# Designing a minibinder against a Nocardioides 2'-5' RNA ligase family protein

An exposed β-strand poses a particular chemical problem. Its backbone offers hydrogen bonds to almost any extended chain, so a binder must find specificity in the neighboring side chains. At this site on a 2'-5' RNA ligase family protein from Nocardioides, those form nonpolar patches bordered by charged groups.

Target sequence: MAVVTRMHSIELLPDAAGHDLVRADWTALTDAGLPSLADNTNASNAPHVTVVGAPSITAEHERLAVDLVAPMLPLTARVSGLGVLEGKRGRRALARLVEAPDPFVEAVLRLREAVGDRRYGGWLPHLSASLRLRPEQLGPALDALPDLEDATVTFTVLRRWDPEAGETRDLWSAPAR

Starting binder: MAEEFVLPPSATPPDGAATAVELDDGKVINITFELRNGKRVYFIEESDEPVPADGPVPVRIYR

Backbone model:
């Protein structure tokens, strides 16, 4: 049995409106008979943007994330455009791309450097809809997704994902209104 | 040279634009843009070689 080291992460979760916007993408793909993140039935499965991922994330990394990122929450970011990224075994991931304000991006890049996450040579914030489309499914997936020309999403929670424990833990939450 | 970049998804490049971002290991990330099915789509792939392009995808390099 080969055990692949699971990716620990720190994530941004949207408010209710942003959650619903992303869930609409998942639902649209599922209704079209396509793979979507709705297929994941884990209780921790929620719309999110990954801030940083690594084979391990320490308590010191978590404190740094709270120090650098949490003061900027709630964070309103733009959602515009679609990313098609490489997935496993020739599959494609499909996600909405996120544009965050420069000071927030700078804070995230400092955190990623400290943790050692060098993926993408930087940070490519995105809200995934599917992780495993076959190449021929991309066209139908694009047709199924709701049109978004220039939307915003507000992120309110900084959350730790521990894949070895199978648990999430909120590191910081913006106050509810 | 480790240059960090942020893709600015609100900007619309010309159809068929591409940019390559060099990684530390000698590979590149190719970002290509298409208007496809009425949507702005960015294809993001790691590769050994940059793709040819008619013009750049605008990316911000943070140092």
């Amino acid at each position: 049995m080969a055990v692949v080291t699971r990716m620990h992460s720190i994530e941004l979760l949207p408010d209710a409106a942003g959650h619903d916007l992303v869930r609409a993408d998942w639902t649209a793909l599922t209704d079209a008979g396509l793979p979507s993140l709705a297929d994941n039935t884990n209780a921790s499965n929620a719309p999110h943007v990954t801030v940083v991922g690594a084979p391990s994330i320490t308590a010191e990394h978590e404190r740094l994330a709270v120090d650098l990122v949490a003061p900027m929450l709630p964070l309103t970011a733009r959602v515009s455009g679609l990313g098609v990224l490489e997935g496993k075994r020739g599959r494609r991931a499909l996600a909405r791309l996120v544009e965050a304000p420069d000071p927030f991006v700078e804070a995230v890049l400092r955190l990623r450097e400290a943790v050692g996450d060098r993926r993408y040579g930087g940070w490519l914030p995105h809200l995934s809809a599917s992780l495993r489309l076959r190449p021929e499914q991309l066209g139908p997936a694009l047709d199924a997704l709701p049109d978004l020309e220039d939307a915003t999403v507000t992120f309110t929670v900084l959350r730790r994902w521990d894949p070895e424990a199978g648990e999430t833990r909120d590191l910081w939450s913006a106050p509810a209104r | 040279m480790a240059e960090e970049f942020v893709l600015p998804p609100s900007a619309t490049p010309p159809d068929g634009a591409a940019t390559a971002v060099e990684l530390d290991d000698g590979k590149v990330i190719n970002i290509t843009f298409e208007l496809r099915n009425g949507k702005r789509v960015y294809f993001i792939e790691e590769s050994d070689e940059p793709v040819p392009a008619d013009g750049p995808v605008p990316v911000r390099i943070y140092r």

All structures and changes in binding described here are computational predictions, unconfirmed by measurement.

The binder has 63 residues, and every residue cited with a higher number belongs to the target. Initially, the binder's fourth strand pairs with target L82 and V84 through the backbones of R40, Y42 and I44. Each trial modifies the parent sequence, the best design up to that point.

## Trial 1

K27R is predicted to improve binding. Lysine at this third-strand position has no stable target contact, whereas arginine hydrogen-bonds to the backbone of target R118. Its broad guanidinium group may reach a carbonyl more readily, although the binder also shifts, so the bond may be only part of the explanation. R27 enters the parent sequence.

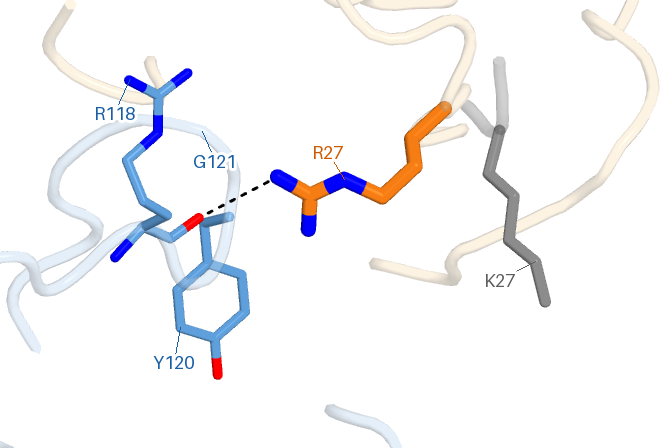
K27R near target R118, Y120 and G121, with the old side chain gray, the new one orange and target residues blue. In every panel, a dashed line is a polar contact in that particular model; the text goes by what most predictions agree on, which may be fewer bonds.

## Trial 2

E45T is computed to be unfavorable. Both fourth-strand side chains rest against target E86, and removing a negative charge there might seem helpful. Binder I44 loses contact with target L97, but the local chemistry offers no clear explanation. E45 stays.

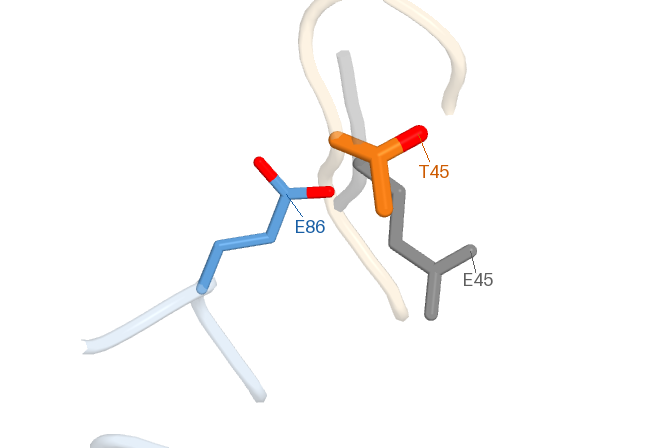
E45T beside target E86.

## Trial 3

R36F/N37L/K39E/F43L is predicted to be severely damaging, leaving no reliable bound structure. In the parent, N37 hydrogen-bonds to target D143, while K39 lies along a leucine cluster and bonds to the backbones of L142 and L145. Neither leucine nor glutamate can donate these bonds. The nonpolar contacts of R36 and F43 are also at stake, so the cause is unresolved. The set is discarded.

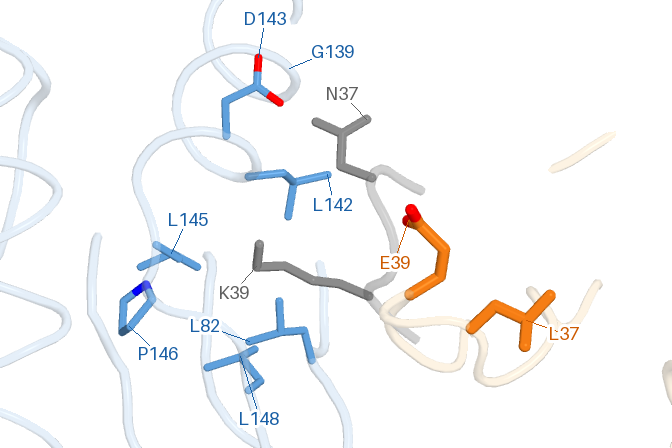
K39E and N37L overlaid on the parent's pose, near target L82, L142, D143 and L145.

## Trial 4

R40D/F43W/I44L/R60S ranks far lower, and its placement on the target is uncertain. R40D reverses a charge paired with target D150. F43W enlarges a ring seated against V84 and L138, and I44L reshapes a side chain touching L85, L97 and L124. R60 has only marginal contacts. Disruption of the pairing strand is plausible, and the parent is kept.

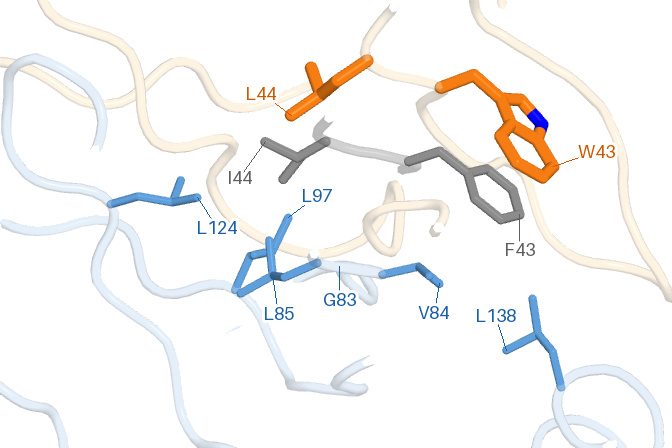
I44L and F43W superimposed on the parent's pose, near target V84, L85, L97, L124 and L138.

## Trial 5

With S10E/E45N/E46Y/Y62M, the modelled interface deteriorates. The binder shifts, position 10 loses its hydrogen bond to target D150, and N45 only grazes E86. M62 keeps contact with V105 but lacks the tyrosine's bonds to A100 and W123. New contacts between Y46 and target Y120 apparently fail to compensate, and nothing is retained.

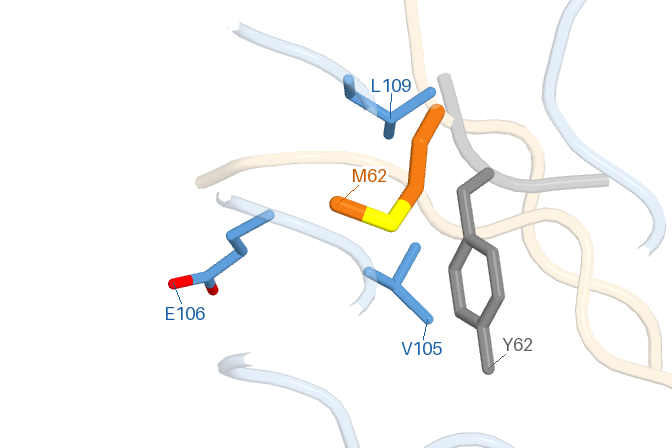
Y62M near target V105, E106 and L109, with the old binder overlaid on the new pose.

## Trial 6

Y42P is predicted to impair binding severely, and no dependable pose emerges. Y42 forms backbone hydrogen bonds with target L82 and V84 and covers L97. Proline lacks an amide hydrogen and fits poorly within a β-strand, so it probably breaks the pairing itself. Y42 remains.

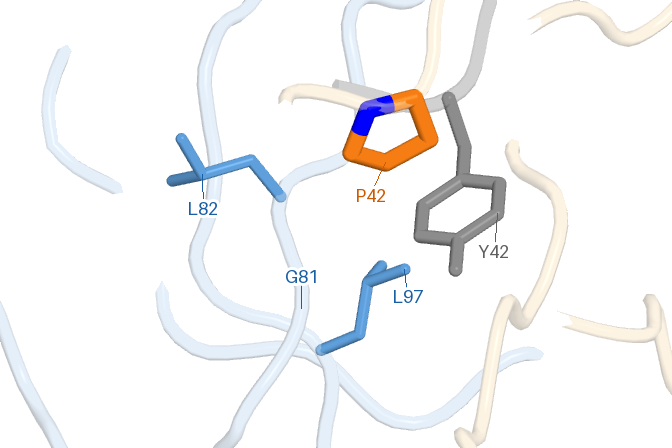
Y42P beside target G81, L82 and L97.

## Trial 7

P8R/Y42F/I61R/Y62L leaves predicted binding about the same. In a shifted pose, R8 forms a salt bridge with target D102, and F42 preserves the tyrosine's contacts. However, R61 gives up Y120 and G122, and L62 touches only L109. Gains and losses may cancel, and the parent stands.

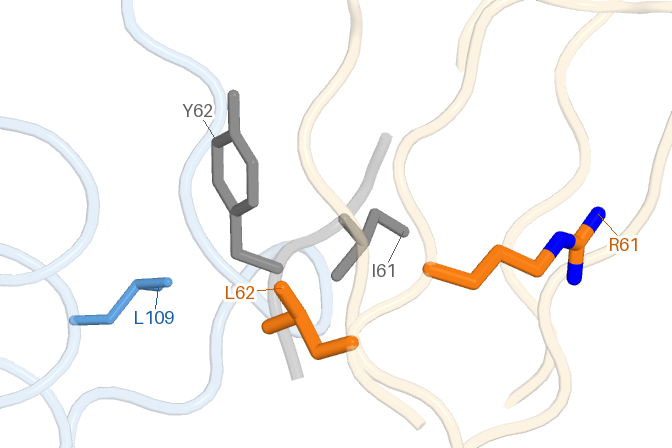
Y62L and I61R near target L109, with the old binder superimposed on the new pose.

## Trial 8

P9D/Y42M/F43M/Y62N is computed to be highly unfavorable, with no trustworthy pose. P9 is peripheral, but the other replacements remove aromatic rings from target L97, V84, L138 and V105. Flexible methionine and small, polar asparagine may cover these surfaces poorly. None is adopted.

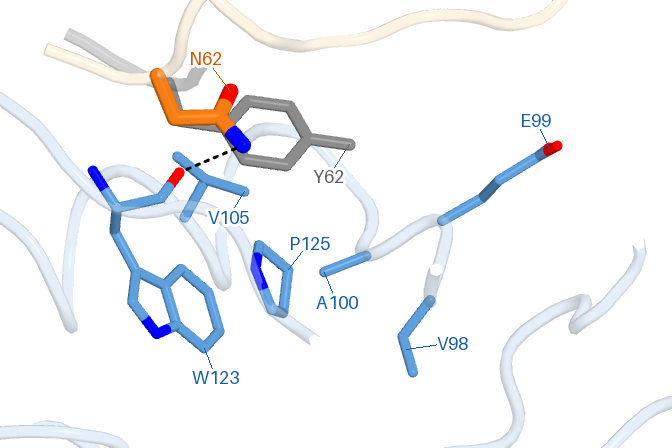
Y62N near target A100, V105, W123 and P125.

## Trial 9

R36M/V41Y/E46L/I61Y ranks lower. M36 still touches target L142, Y41 extends to L82, V84 and L138, and Y61 bonds to the backbone of Y120. Meanwhile, position 46 loses its backbone bond to E86, and binder S10 and R27 lose their hydrogen bonds. Broader nonpolar contact evidently does not guarantee a gain. The set is dropped.

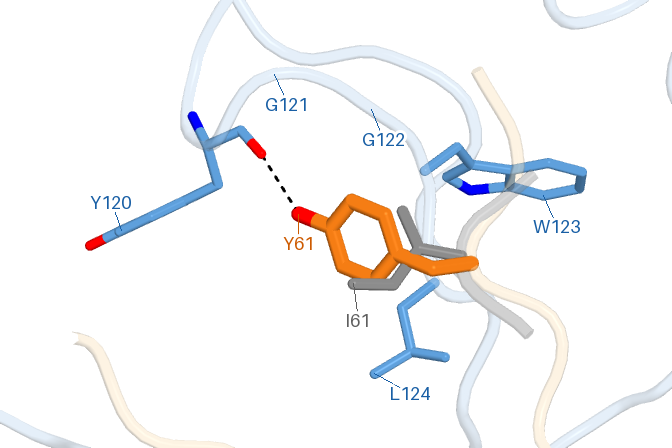
I61Y beside target Y120, G122 and L124.

## Trial 10

P8D is predicted to be tolerated, with no clear gain. This loop position trades contact with target R78 for a potentially repulsive approach to E99. The binder shifts and brings E4 and F5 onto the target, perhaps offsetting that cost. P8 is kept.

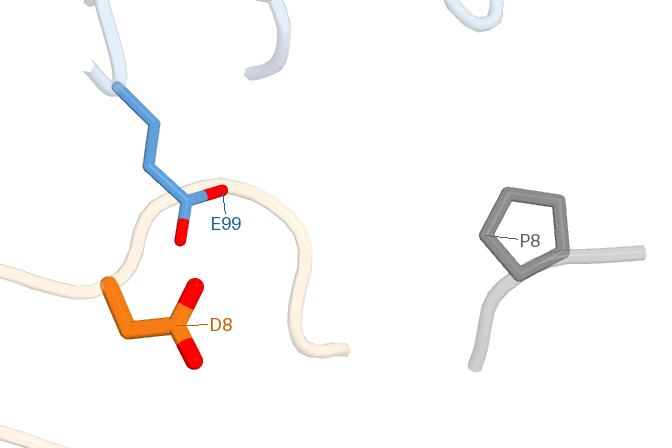
P8D near target E99, with the old binder overlaid on the new pose.

## Trial 11

E4K/Y42F/E45T/G55A is predicted to be advantageous. E4 has no stable target contact, but K4 lies against target L109 and forms a salt bridge with E113, suiting both its hydrocarbon stem and its charged tip. In the shifted pose, binder F5 pairs with the backbone of G121. F42 and T45 preserve existing contacts, and A55 makes none.

K4 is a plausible contributor, though its effect is not isolated. All four replacements join the parent sequence, including E45T, which ranked lower alone.

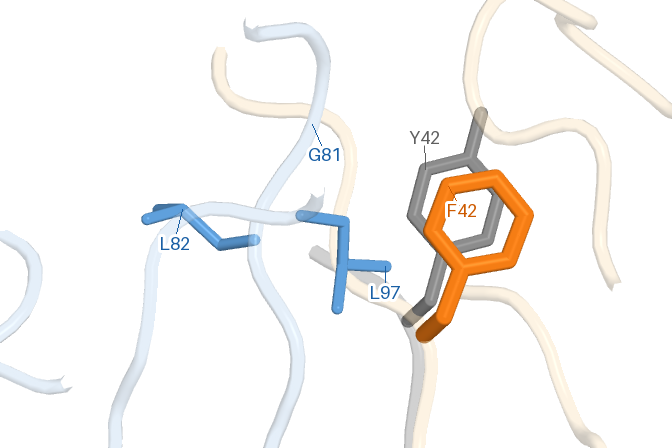
Y42F beside target G81, L82 and L97.

## Trial 12

P9N/D24E/F42Y/R60N is predicted to impair binding. N9 loses the proline's contact with target L97, E24 loses the salt bridge to R118, and N60 cannot sustain the one to D102. Y42 reproduces the phenylalanine's contacts, making the other changes likelier causes. The parent is unchanged.

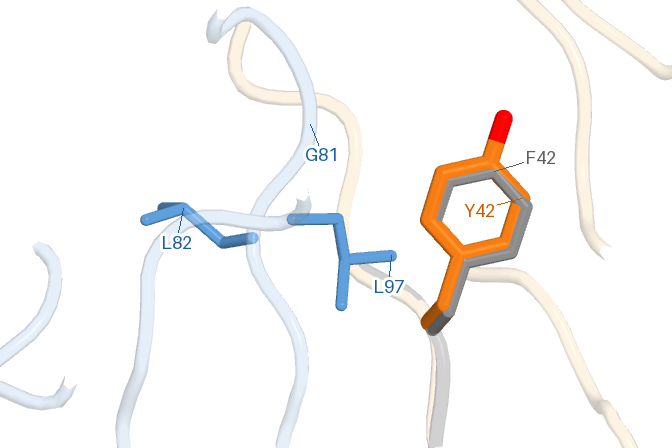
F42Y beside target G81, L82 and L97.

## Trial 13

F5I has little effect on predicted binding. Isoleucine keeps the first strand's backbone bond to target G121 and adds one to W123. Both residues suit β-strands, and backbone pairing may matter more here than the ring. F5 stays.

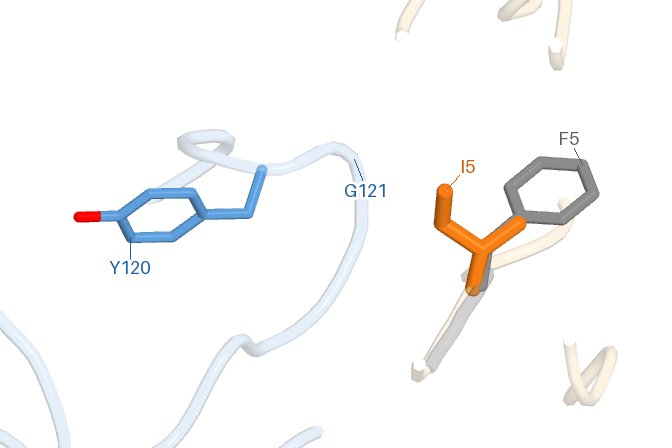
F5I near target Y120 and G121.

## Trial 14

Y62L is computed to be unfavorable. In this parent, the fifth-strand tyrosine lies across target V105, E106 and L109 and hydrogen-bonds to D102. Leucine, shorter and without a hydroxyl, merely brushes V105 and L109. Lost reach and bonding probably explain the decline, which the different pose and accompanying replacements of trial 7 may have masked. Y62 is retained.

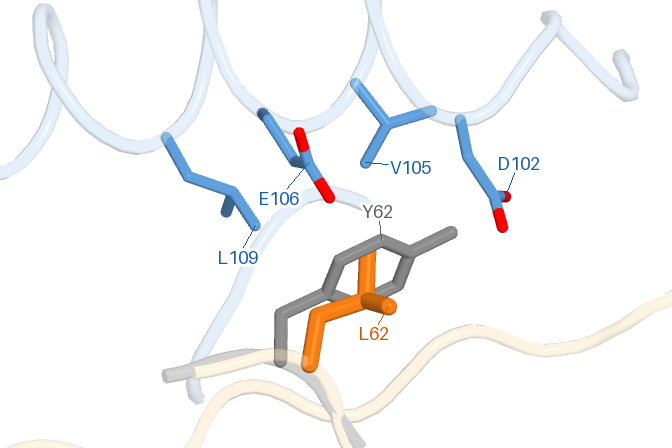
Y62L near target D102, V105, E106 and L109.

## Trial 15

With K4R/L23V/D24S/Y62W, the modelled interface deteriorates sharply. R4 loses the salt bridge to target E113, and W62 retains only L109. V23 still touches G121, while S24 replaces the salt bridge to R118 with a hydrogen bond. Preserving charge or aromaticity apparently need not preserve fit. The set is rejected.

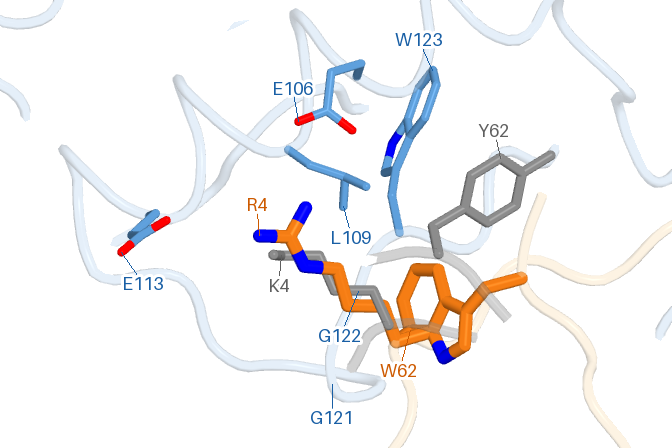
Y62W and K4R near target E106, L109 and E113, with the old binder overlaid on the new pose.

## Trial 16

E3Q/P9I/R27K/R36K ranks about level with the parent. I9 adds contacts with target R78 and S80, K36 reaches L138 as well as L142, and Q3 remains peripheral. K27 loses the bond to R118, and binder F5 loses its pairing with G121. These changes may balance, and none is carried forward.

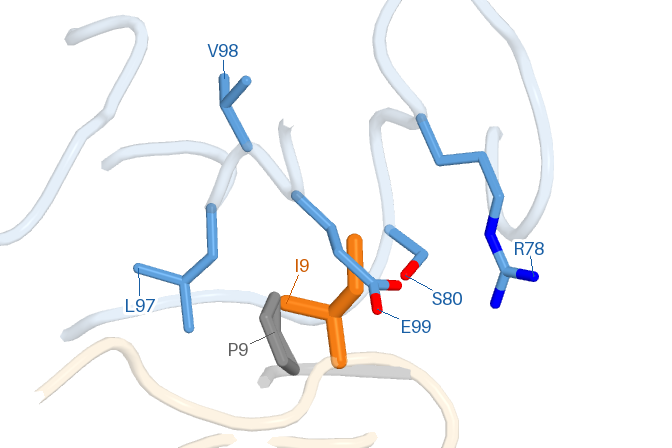
P9I near target R78, S80, L97 and E99.

## Trial 17

P8L/A20S/L35N/D54P is predicted to improve binding. Position 8 only skims target E99 before and after, and the other positions make no stable target contact. Binder R60 gains side-chain packing against D102, while R27 loses its bond to R118. The contacts do not explain the gain, which might arise within the binder's own fold. All four replacements are adopted.

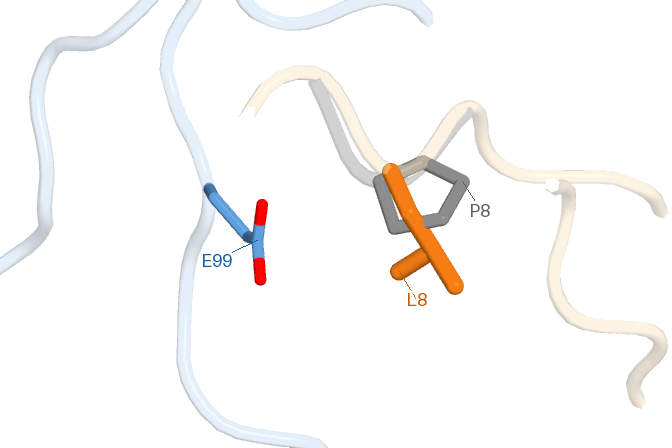
P8L beside target E99.

## Trial 18

F42A is predicted to be strongly damaging. Alanine preserves the backbone bonds to target L82 and V84 but cannot reach L97. This single replacement suggests that strand pairing needs support from a side chain covering the adjacent nonpolar surface. F42 stays.

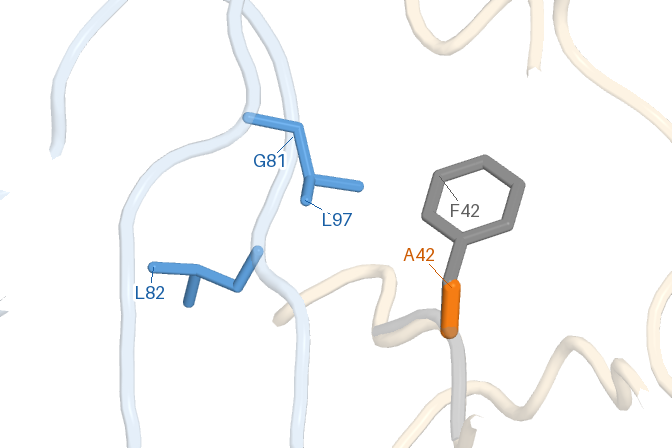
F42A beside target G81, L82 and L97.

## Trial 19

P9K/R36I/F42L/R60M ranks far lower. K9 loses contact with target L97, and M60 forfeits the salt bridge to D102. I36 still touches L142, and L42 keeps both the pairing and contact with L97. Leucine may substitute poorly for a flat ring, but the other losses prevent assigning blame. The parent is retained.

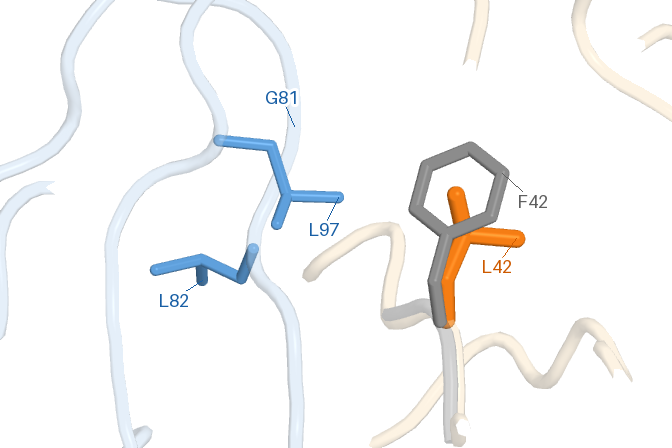
F42L beside target G81, L82 and L97.

## What the target wants from a binder

The best design comes from trial 17 and carries E4K/P8L/A20S/K27R/L35N/Y42F/E45T/D54P/G55A. Its modelled interface is confident, and its predicted binding is far better than the starting binder's.

Final binder: MAEKFVLLPSATPPDGAATSVELDDGRVINITFENRNGKRVFFITESDEPVPAPAPVPVRIYR

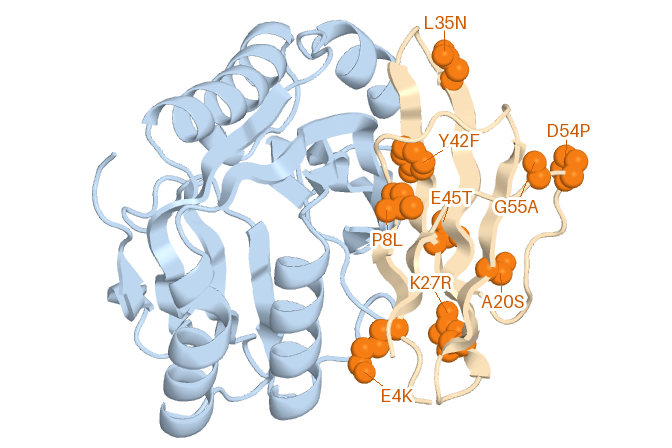
The final complex, with the target pale blue, the binder pale orange and side chains that differ from the start as orange spheres.

The predictions favor an intact binder strand at positions 40–44, paired with target L82 and V84, and a second backbone attachment from position 5 to G121 and W123. Single replacements support an aromatic ring at 42 over target L97, with phenylalanine and tyrosine both serving. They also favor tyrosine at 62, reaching D102 across the helix surface, while position 5 accepts phenylalanine or isoleucine.

Evidence from combined replacements is less specific. It favors keeping nonpolar F43 and I44 against the target's valine and leucines, the hydrogen-bond donors N37 and K39 near D143 and the L142–L145 backbone, and positive K4 and R60 opposite E113 and D102. Arginine at 27 helps in an early pose, although its bond does not persist.

The clearest changes to avoid are proline or alanine at 42 and leucine at 62. Replacing several interface anchors together is also usually unfavorable in these models, even when the new side chains add contacts.